Mutations at the interface of a nanobody with ribosomal protein uL11

The surface that the nanobody covers on its target, the bacterial large ribosomal subunit protein uL11, spans helices, a short stretch of strand and a loop. It mixes nonpolar side chains with polar and charged ones.

Target sequence: MAKKVIKEVKLQIPAGKANPAPPVGPALGQAGVNIMGFCKEFNARTADQAGLIIPVVITVFEDRSFTFITKTPPAAVLLKKAAKVEKGSGEPNKTKVASVTRAQVQEIAETKMPDLNAANVESAMLMVEGTARSMGITIQD

Starting nanobody sequence: QLQLVESGGGLVQAGGSMRLSCAASRNVANYAVGWHRQAPGKQRELVAKIFMFFIDYADSVKGRFTISRDNTKNTVYLQMNSLKVEDTAVYYCAAEDKYTGEDYWGQGTQVTVSS

Structure prediction before any mutation:
């Protein structure tokens, strides 16, 4: 039988920290979904992103099975992280200019492609560059 | 389907170095790509994994192994230095699609460290 979607549940969950407590349990319990099964799968998939809040979209089917997708952190979060890595610790007493390389912009754009409404990598890069500019992060070639 | 092809394995003397490569059939920026190993009679264990700016290593290889990625070549590398006999294992490249959770595995490459 083709599975019919009956509900989408959107949550934001700390990586590796899903558990049956609110908001996960109440959100999934009304749909009849195996809450512990979701928590195990989510935690396994997100364990390597500790310290981040992960947006998740859970699709619930008529037979009470589910699938889910996890989204990457917002471009702003990724840009801040990239800019800190590029700065290093060589100039602790100077006003620091936050910057990222164009290669880092491309990597972020490629990673974000499933989350973006961009037709290609070049368009996704422009969106990421726009976010960087709005945050005061400069782009180095 | 994503295909992963490992290369660079072989025989090396203890204390030596070796670099493994994992070539992907397409871009893997949205994947967590890593190396696992399985020694005879033991369970497969994570060795190193890279996803964006996140890098994770098994305690047993920290300071000796380095994972890196070249997205222009769709390739992930494992540089293994100061090799020990206990590093002998079949090394597998694996990729997890972070969006869907689908896993892909290579065929494995044998690394043998002789004393």
């Amino acid at each position: 039988m083709a599975k019919k979607v009956i509900k989408e549940v959107k949550l934001q969950i700390p990586a590796g920290k899903a558990n049956p407590a609110p908001p996960v349990g109440p959100a999934l319990g009304q749909a009849g979904v195996n809450i512990m099964g979701f928590c195990k799968e989510f935690n396994a998939r997100t364990a390597d992103q500790a310290g981040l809040i992960i947006p998740v979209v859970i699709t619930v089917f008529e037979d009470r099975s589910f699938t889910f997708i996890t989204k990457t952190p917002p471009a702003a979060v990724l840009l801040k992280k990239a800019a800190k890595v590029e700065k290093g610790s060589g100039e602790p007493n100077k006003t620091k200019v936050a910057s990222v390389t164009r290669a880092q912009v491309q990597e972020i754009a490629e990673t974000k492609m499933p989350d973006l409404n961009a037709a290609n990598v070049e368009s996704a890069m422009l969106m990421v560059e726009g976010t960087a500019r709005s945050m005061g992060i400069t782009i180095q070639d | 389907q994503l295909q992963l092809v490992e290369s660079g394995g072989g025989l090396v003397q203890a204390g030596g170095s070796m670099r493994l490569s994992c070539a992907a059939s397409r871009n893997v920026a949205n994947y967590a790509v890593g190396w696992h190993r399985q020694a005879p009679g033991k369970q497969r264990e994570l060795v190193a994994k890279i996803f964006m700016f996140f890098i994770d290593y098994a305690d047993s290889v920290k300071g000796r192994f380095t994972i890196s990625r070249d997205n222009t070549k769709n390739t992930v590398y494992l540089q293994m230095n100061s090799l020990k006999v206990e590093d002998t294992a079949v090394y597998y490249c694996a990729a997890e699609d972070k969006y869907t959770g689908e896993d892909y595995w290579g065929q494995g490459t044998q690394v043998t460290v002789s004393s």

Residues are numbered sequentially along each chain, not by an antibody scheme. All structures and outcomes described here are computed rather than measured, with each predicted complex scored at its interface.

In the starting model, the binder's CDR2 lays F51, M52, F53 and F54 against the target's loop and helices, while CDR3 runs past target R45 and T70. Binder K49 and K98 form salt bridges with target D48. Each round is compared with the parent sequence, the best design up to that point.

Round 1. The CDR2 mutation M52Q scores below the parent sequence. Methionine rests against target L78 and T111, whereas the glutamine variant cannot be placed with confidence. A polar amide is probably a poorer partner for leucine than the nonpolar thioether it replaces.

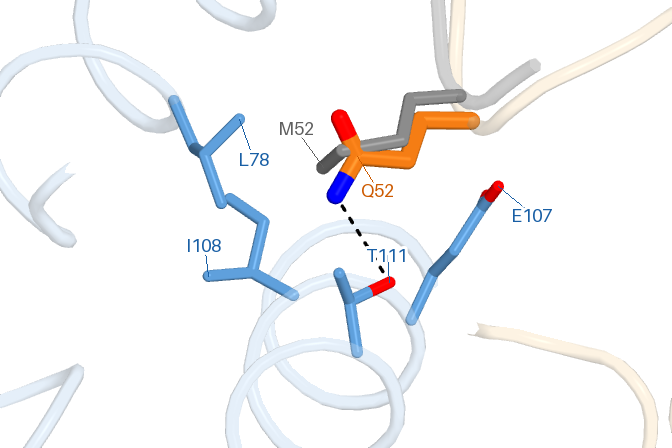
Binder mutation M52Q, with the old side chain in gray, the new one in orange, and target L78, E107, I108 and T111 in blue. Dashes in these pictures mark polar contacts in a single prediction; the discussion ignores those that don't recur across predictions.

Round 2. M52K, at the same position, also scores below the parent sequence. No reliable pose emerges to show what becomes of the contacts with target L78 and T111, but burying a charge beside leucine is likely to be costly.

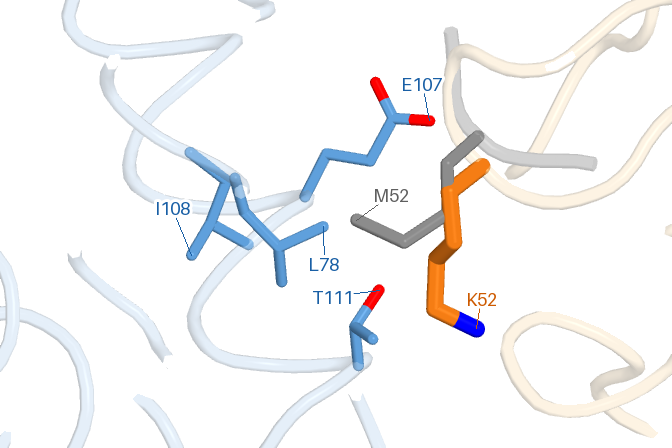
M52K with target L78, E107, I108 and T111.

Round 3. With Y99D in CDR3, the design scores below the parent sequence. Tyrosine lies against target I69 and P114, and its backbone hydrogen-bonds to target R45 and T70. The variant's placement is uncertain, but aspartate offers little packing surface, and its charge may be unwelcome near target D115.

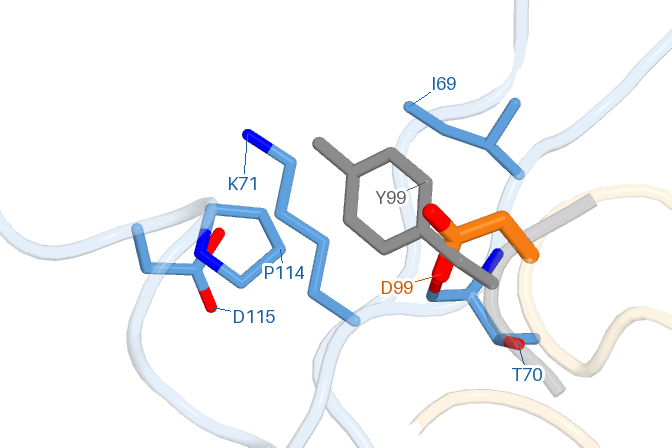
Y99D with target I69, T70, K71, P114 and D115.

Round 4. Together, M52Q and the CDR3 mutation E96W score below the parent sequence. The pair replaces both the methionine that meets target L78 and T111 and a glutamate that only grazes target R45, and it yields no dependable pose. Since M52Q is unfavorable alone, the tryptophan's effect is unknown.

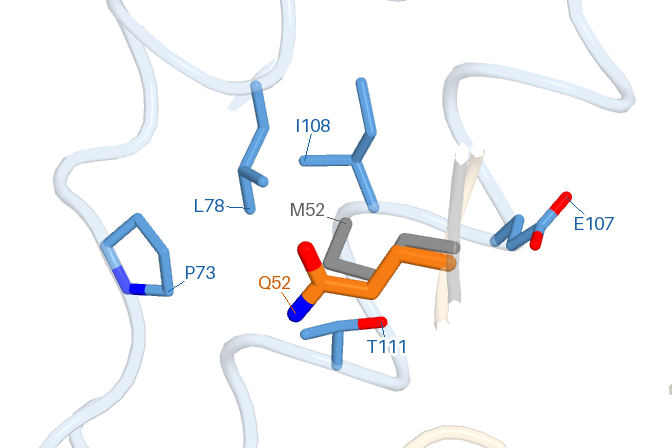
M52Q with target P73, L78, E107, I108 and T111.

Round 5. F51Q in CDR2 scores below the parent sequence. The phenylalanine ring sits against target Q49. Losing that broad face may explain the result, although the glutamine's own contacts cannot be established.

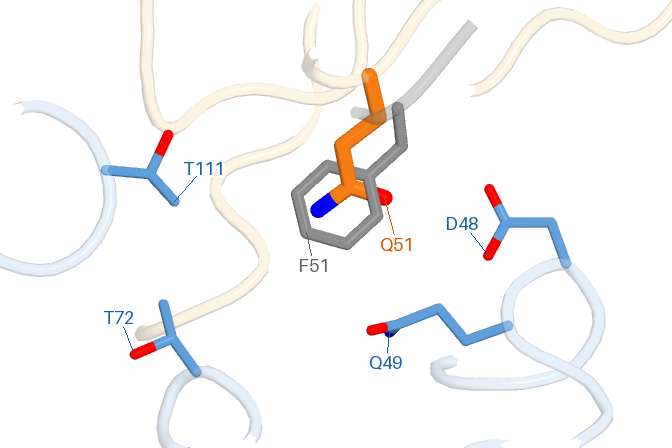
F51Q with target D48, Q49, T72 and T111.

Round 6. A variant carrying N27Y in CDR1 and T100E in CDR3 scores below the parent sequence. Beforehand, binder N27 brushes target E110, and the backbone of binder T100 hydrogen-bonds to target R45. The new model is too uncertain to interpret, and neither mutation can be blamed individually.

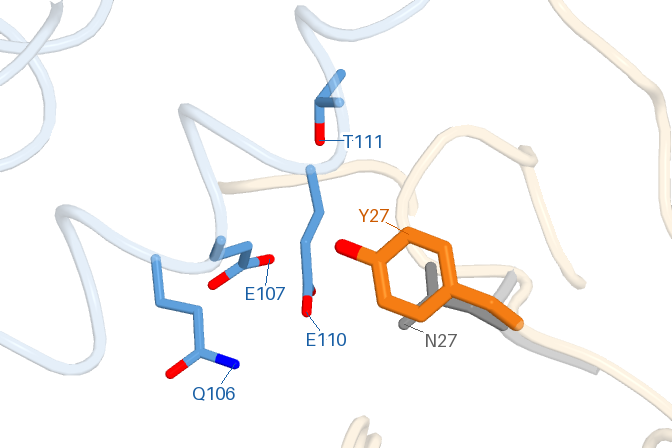
N27Y, laid onto the parent's pose, with target Q106, E107, E110 and T111.

Round 7. E96K scores about level with the parent sequence, so the starting design is retained. Lysine, like glutamate, makes only marginal contact with target R45. Binder K49 loses its salt bridge to target D48 and binder K98 its packing against R45, with no evident net cost.

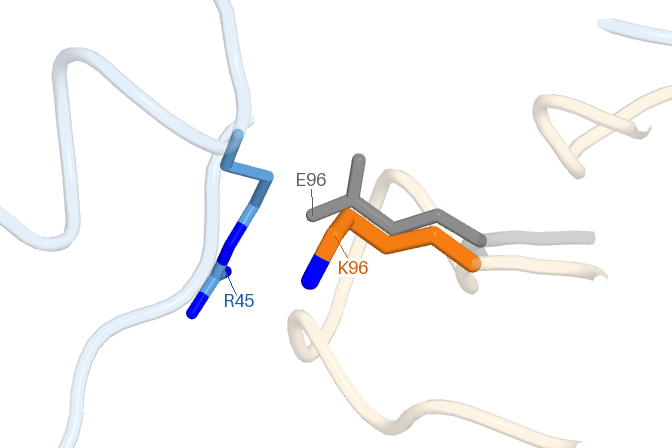
E96K with target R45.

Round 8. Y99R scores far above the parent sequence and is carried forward. Arginine keeps the backbone hydrogen bonds to target R45 and T70 and the packing against P114, gives up packing against I69, and adds a salt bridge to D115. This charge pairing probably drives the gain, consistent with the poor showing of aspartate here.

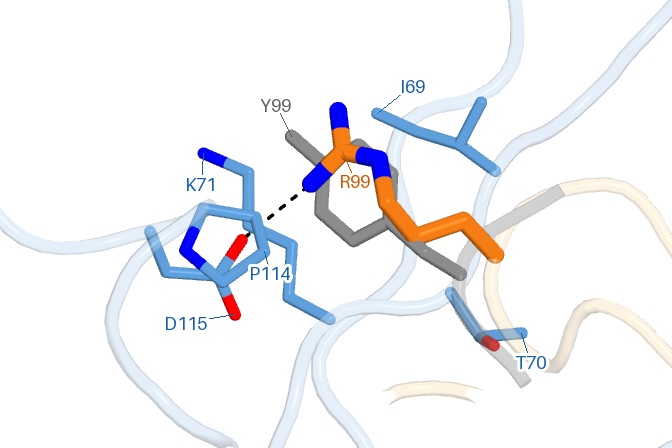
Y99R with target I69, T70, K71, P114 and D115.

Round 9. M52Q, now in the Y99R background, scores below the parent sequence. Glutamine lies against target L78 and T111 as methionine does, but binder F51 loses the contact it makes with T111 in this parent. Filling the space appears insufficient, which again suggests a preference for a nonpolar side chain.

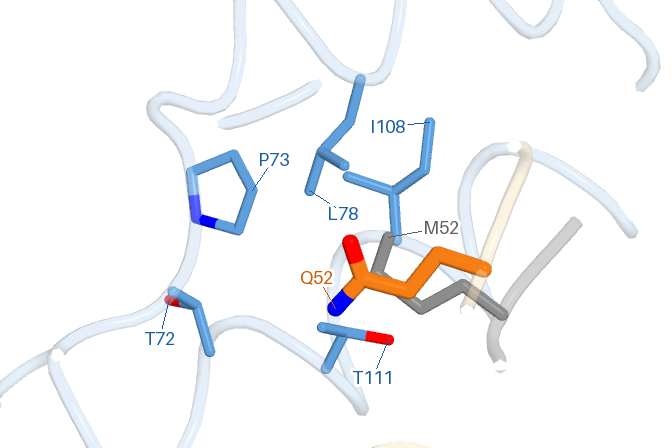
M52Q with target T72, P73, L78, I108 and T111.

Round 10. The CDR2 pair K49N and F54L scores below the parent sequence. At position 49, packing and a salt bridge with target D48 give way to a hydrogen bond. At position 54, phenylalanine presses against target L52 and K81, which the smaller leucine scarcely reaches. Either loss, or both, could be responsible.

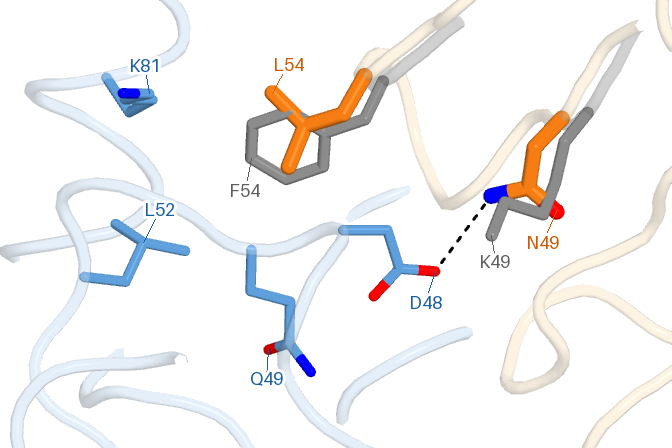
F54L and K49N with target D48, Q49, L52 and K81.

Round 11. N30G in CDR1 scores above the parent sequence and is adopted. Asparagine skims target T72, T111 and P114, and glycine skims only T111. Binder F51 also loses its packing against target T111, and binder N71 its hydrogen bond to target E110. These contacts do not explain the gain, though glycine may let the loop adopt a less strained shape.

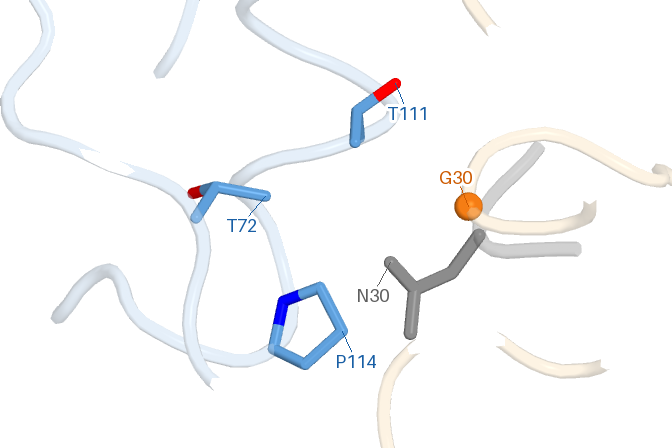
N30G with target T72, T111 and P114.

Round 12. Combining D56T in CDR2 with E96M gives a design that scores above the parent sequence, and both mutations are kept. Threonine lightly touches target D48, where aspartate has no steady target contact. Methionine settles against target R45 and removes a negative charge close to D48. Binder F51 regains target T111, while binder K49 loses its salt bridge. Reduced repulsion may help, but E96K also removes that charge without benefit, so the new packing or D56T may matter too.

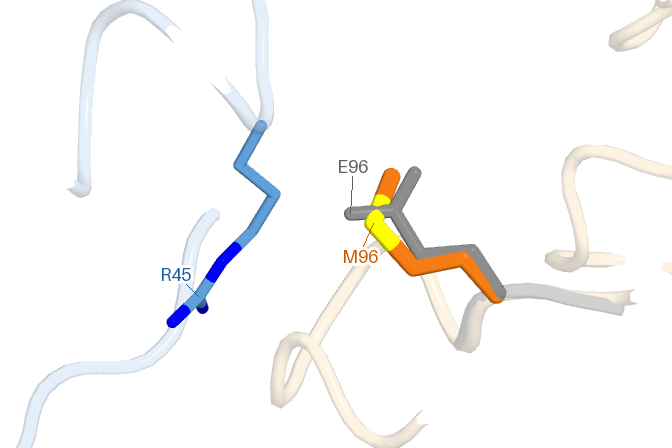
E96M with target R45.

Round 13. A32K in CDR1 scores below the parent sequence. Lysine, like alanine, hardly meets target D48 and forms no salt bridge with it. Binder K49 stops packing against D48, perhaps because a second long, positive side chain crowds it.

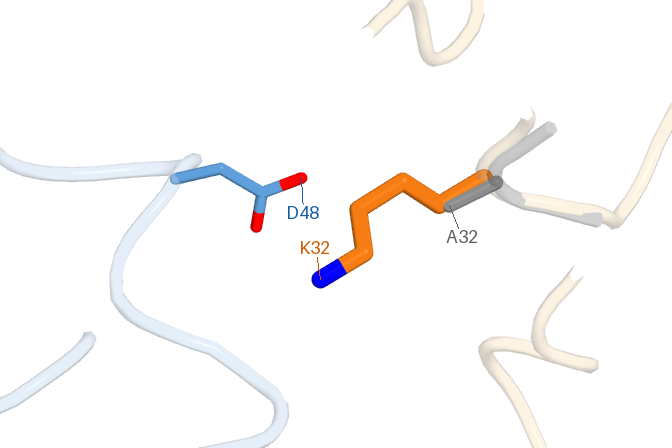
A32K with target D48.

Round 14. With A32S, the design scores about the same as the parent sequence, which stays in place. Contact with target D48 remains slight, suggesting that a small hydroxyl is tolerated but adds little.

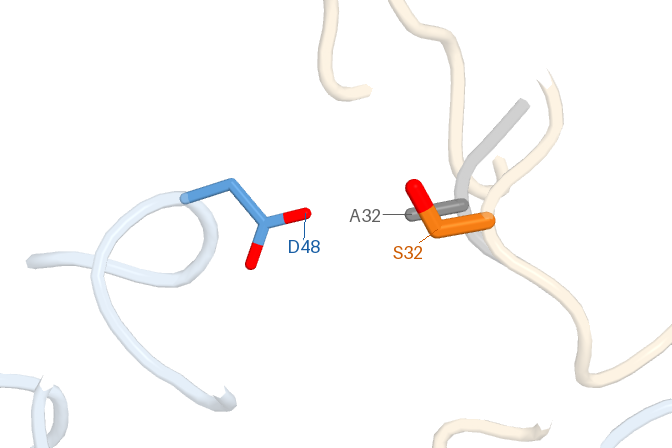
A32S with target D48.

Round 15. G101M in CDR3 scores far below the parent sequence. Glycine only just touches target R45, and the variant has no trustworthy pose. So slight a contact cannot explain the drop, but the loop may need glycine's flexibility or lack room for a large side chain.

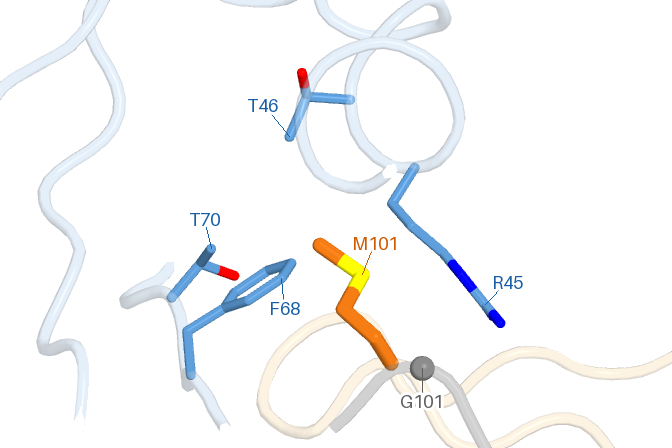
G101M with target R45, T46, F68 and T70.

The best design overall comes from round 12 and carries N30G, D56T, E96M and Y99R. It scores far above the starting sequence, and its interface is predicted with moderate confidence.

Final nanobody sequence: QLQLVESGGGLVQAGGSMRLSCAASRNVAGYAVGWHRQAPGKQRELVAKIFMFFITYADSVKGRFTISRDNTKNTVYLQMNSLKVEDTAVYYCAAMDKRTGEDYWGQGTQVTVSS

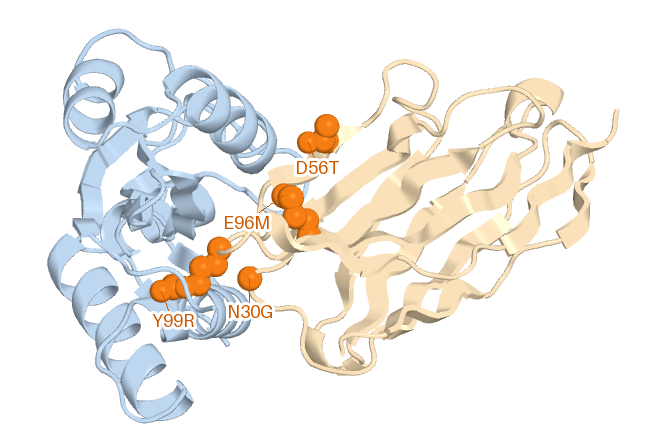
The whole final complex, with the target in pale blue, the binder in pale orange, and side chains that differ from the start as orange spheres.

Against this surface, the predictions favor a CDR3 that combines backbone hydrogen bonds with well-placed positive charges. Binder residues 98 to 100 hydrogen-bond with target R45, and 98 and 99 also with target T70. Binder K98 pairs with target D48, and binder R99, the source of the largest gain, with target D115. Outside this loop, binder R69 pairs with target E107, and binder A29 rests on target E110.

In CDR2, the predictions favor large nonpolar side chains: M52 against target L78, I108 and T111; F51 against target Q49 and T111; F53 against target A82, Q104 and I108; and F54 against target Q49 and L52. They also favor glycine at binder position 30 and, tested only as a pair, threonine at 56 and methionine at 96 in place of acidic residues. The changes to avoid are polar or charged replacements at 52, glutamine at 51, aspartate at 99, and long side chains in place of the small residues at 32 and 101.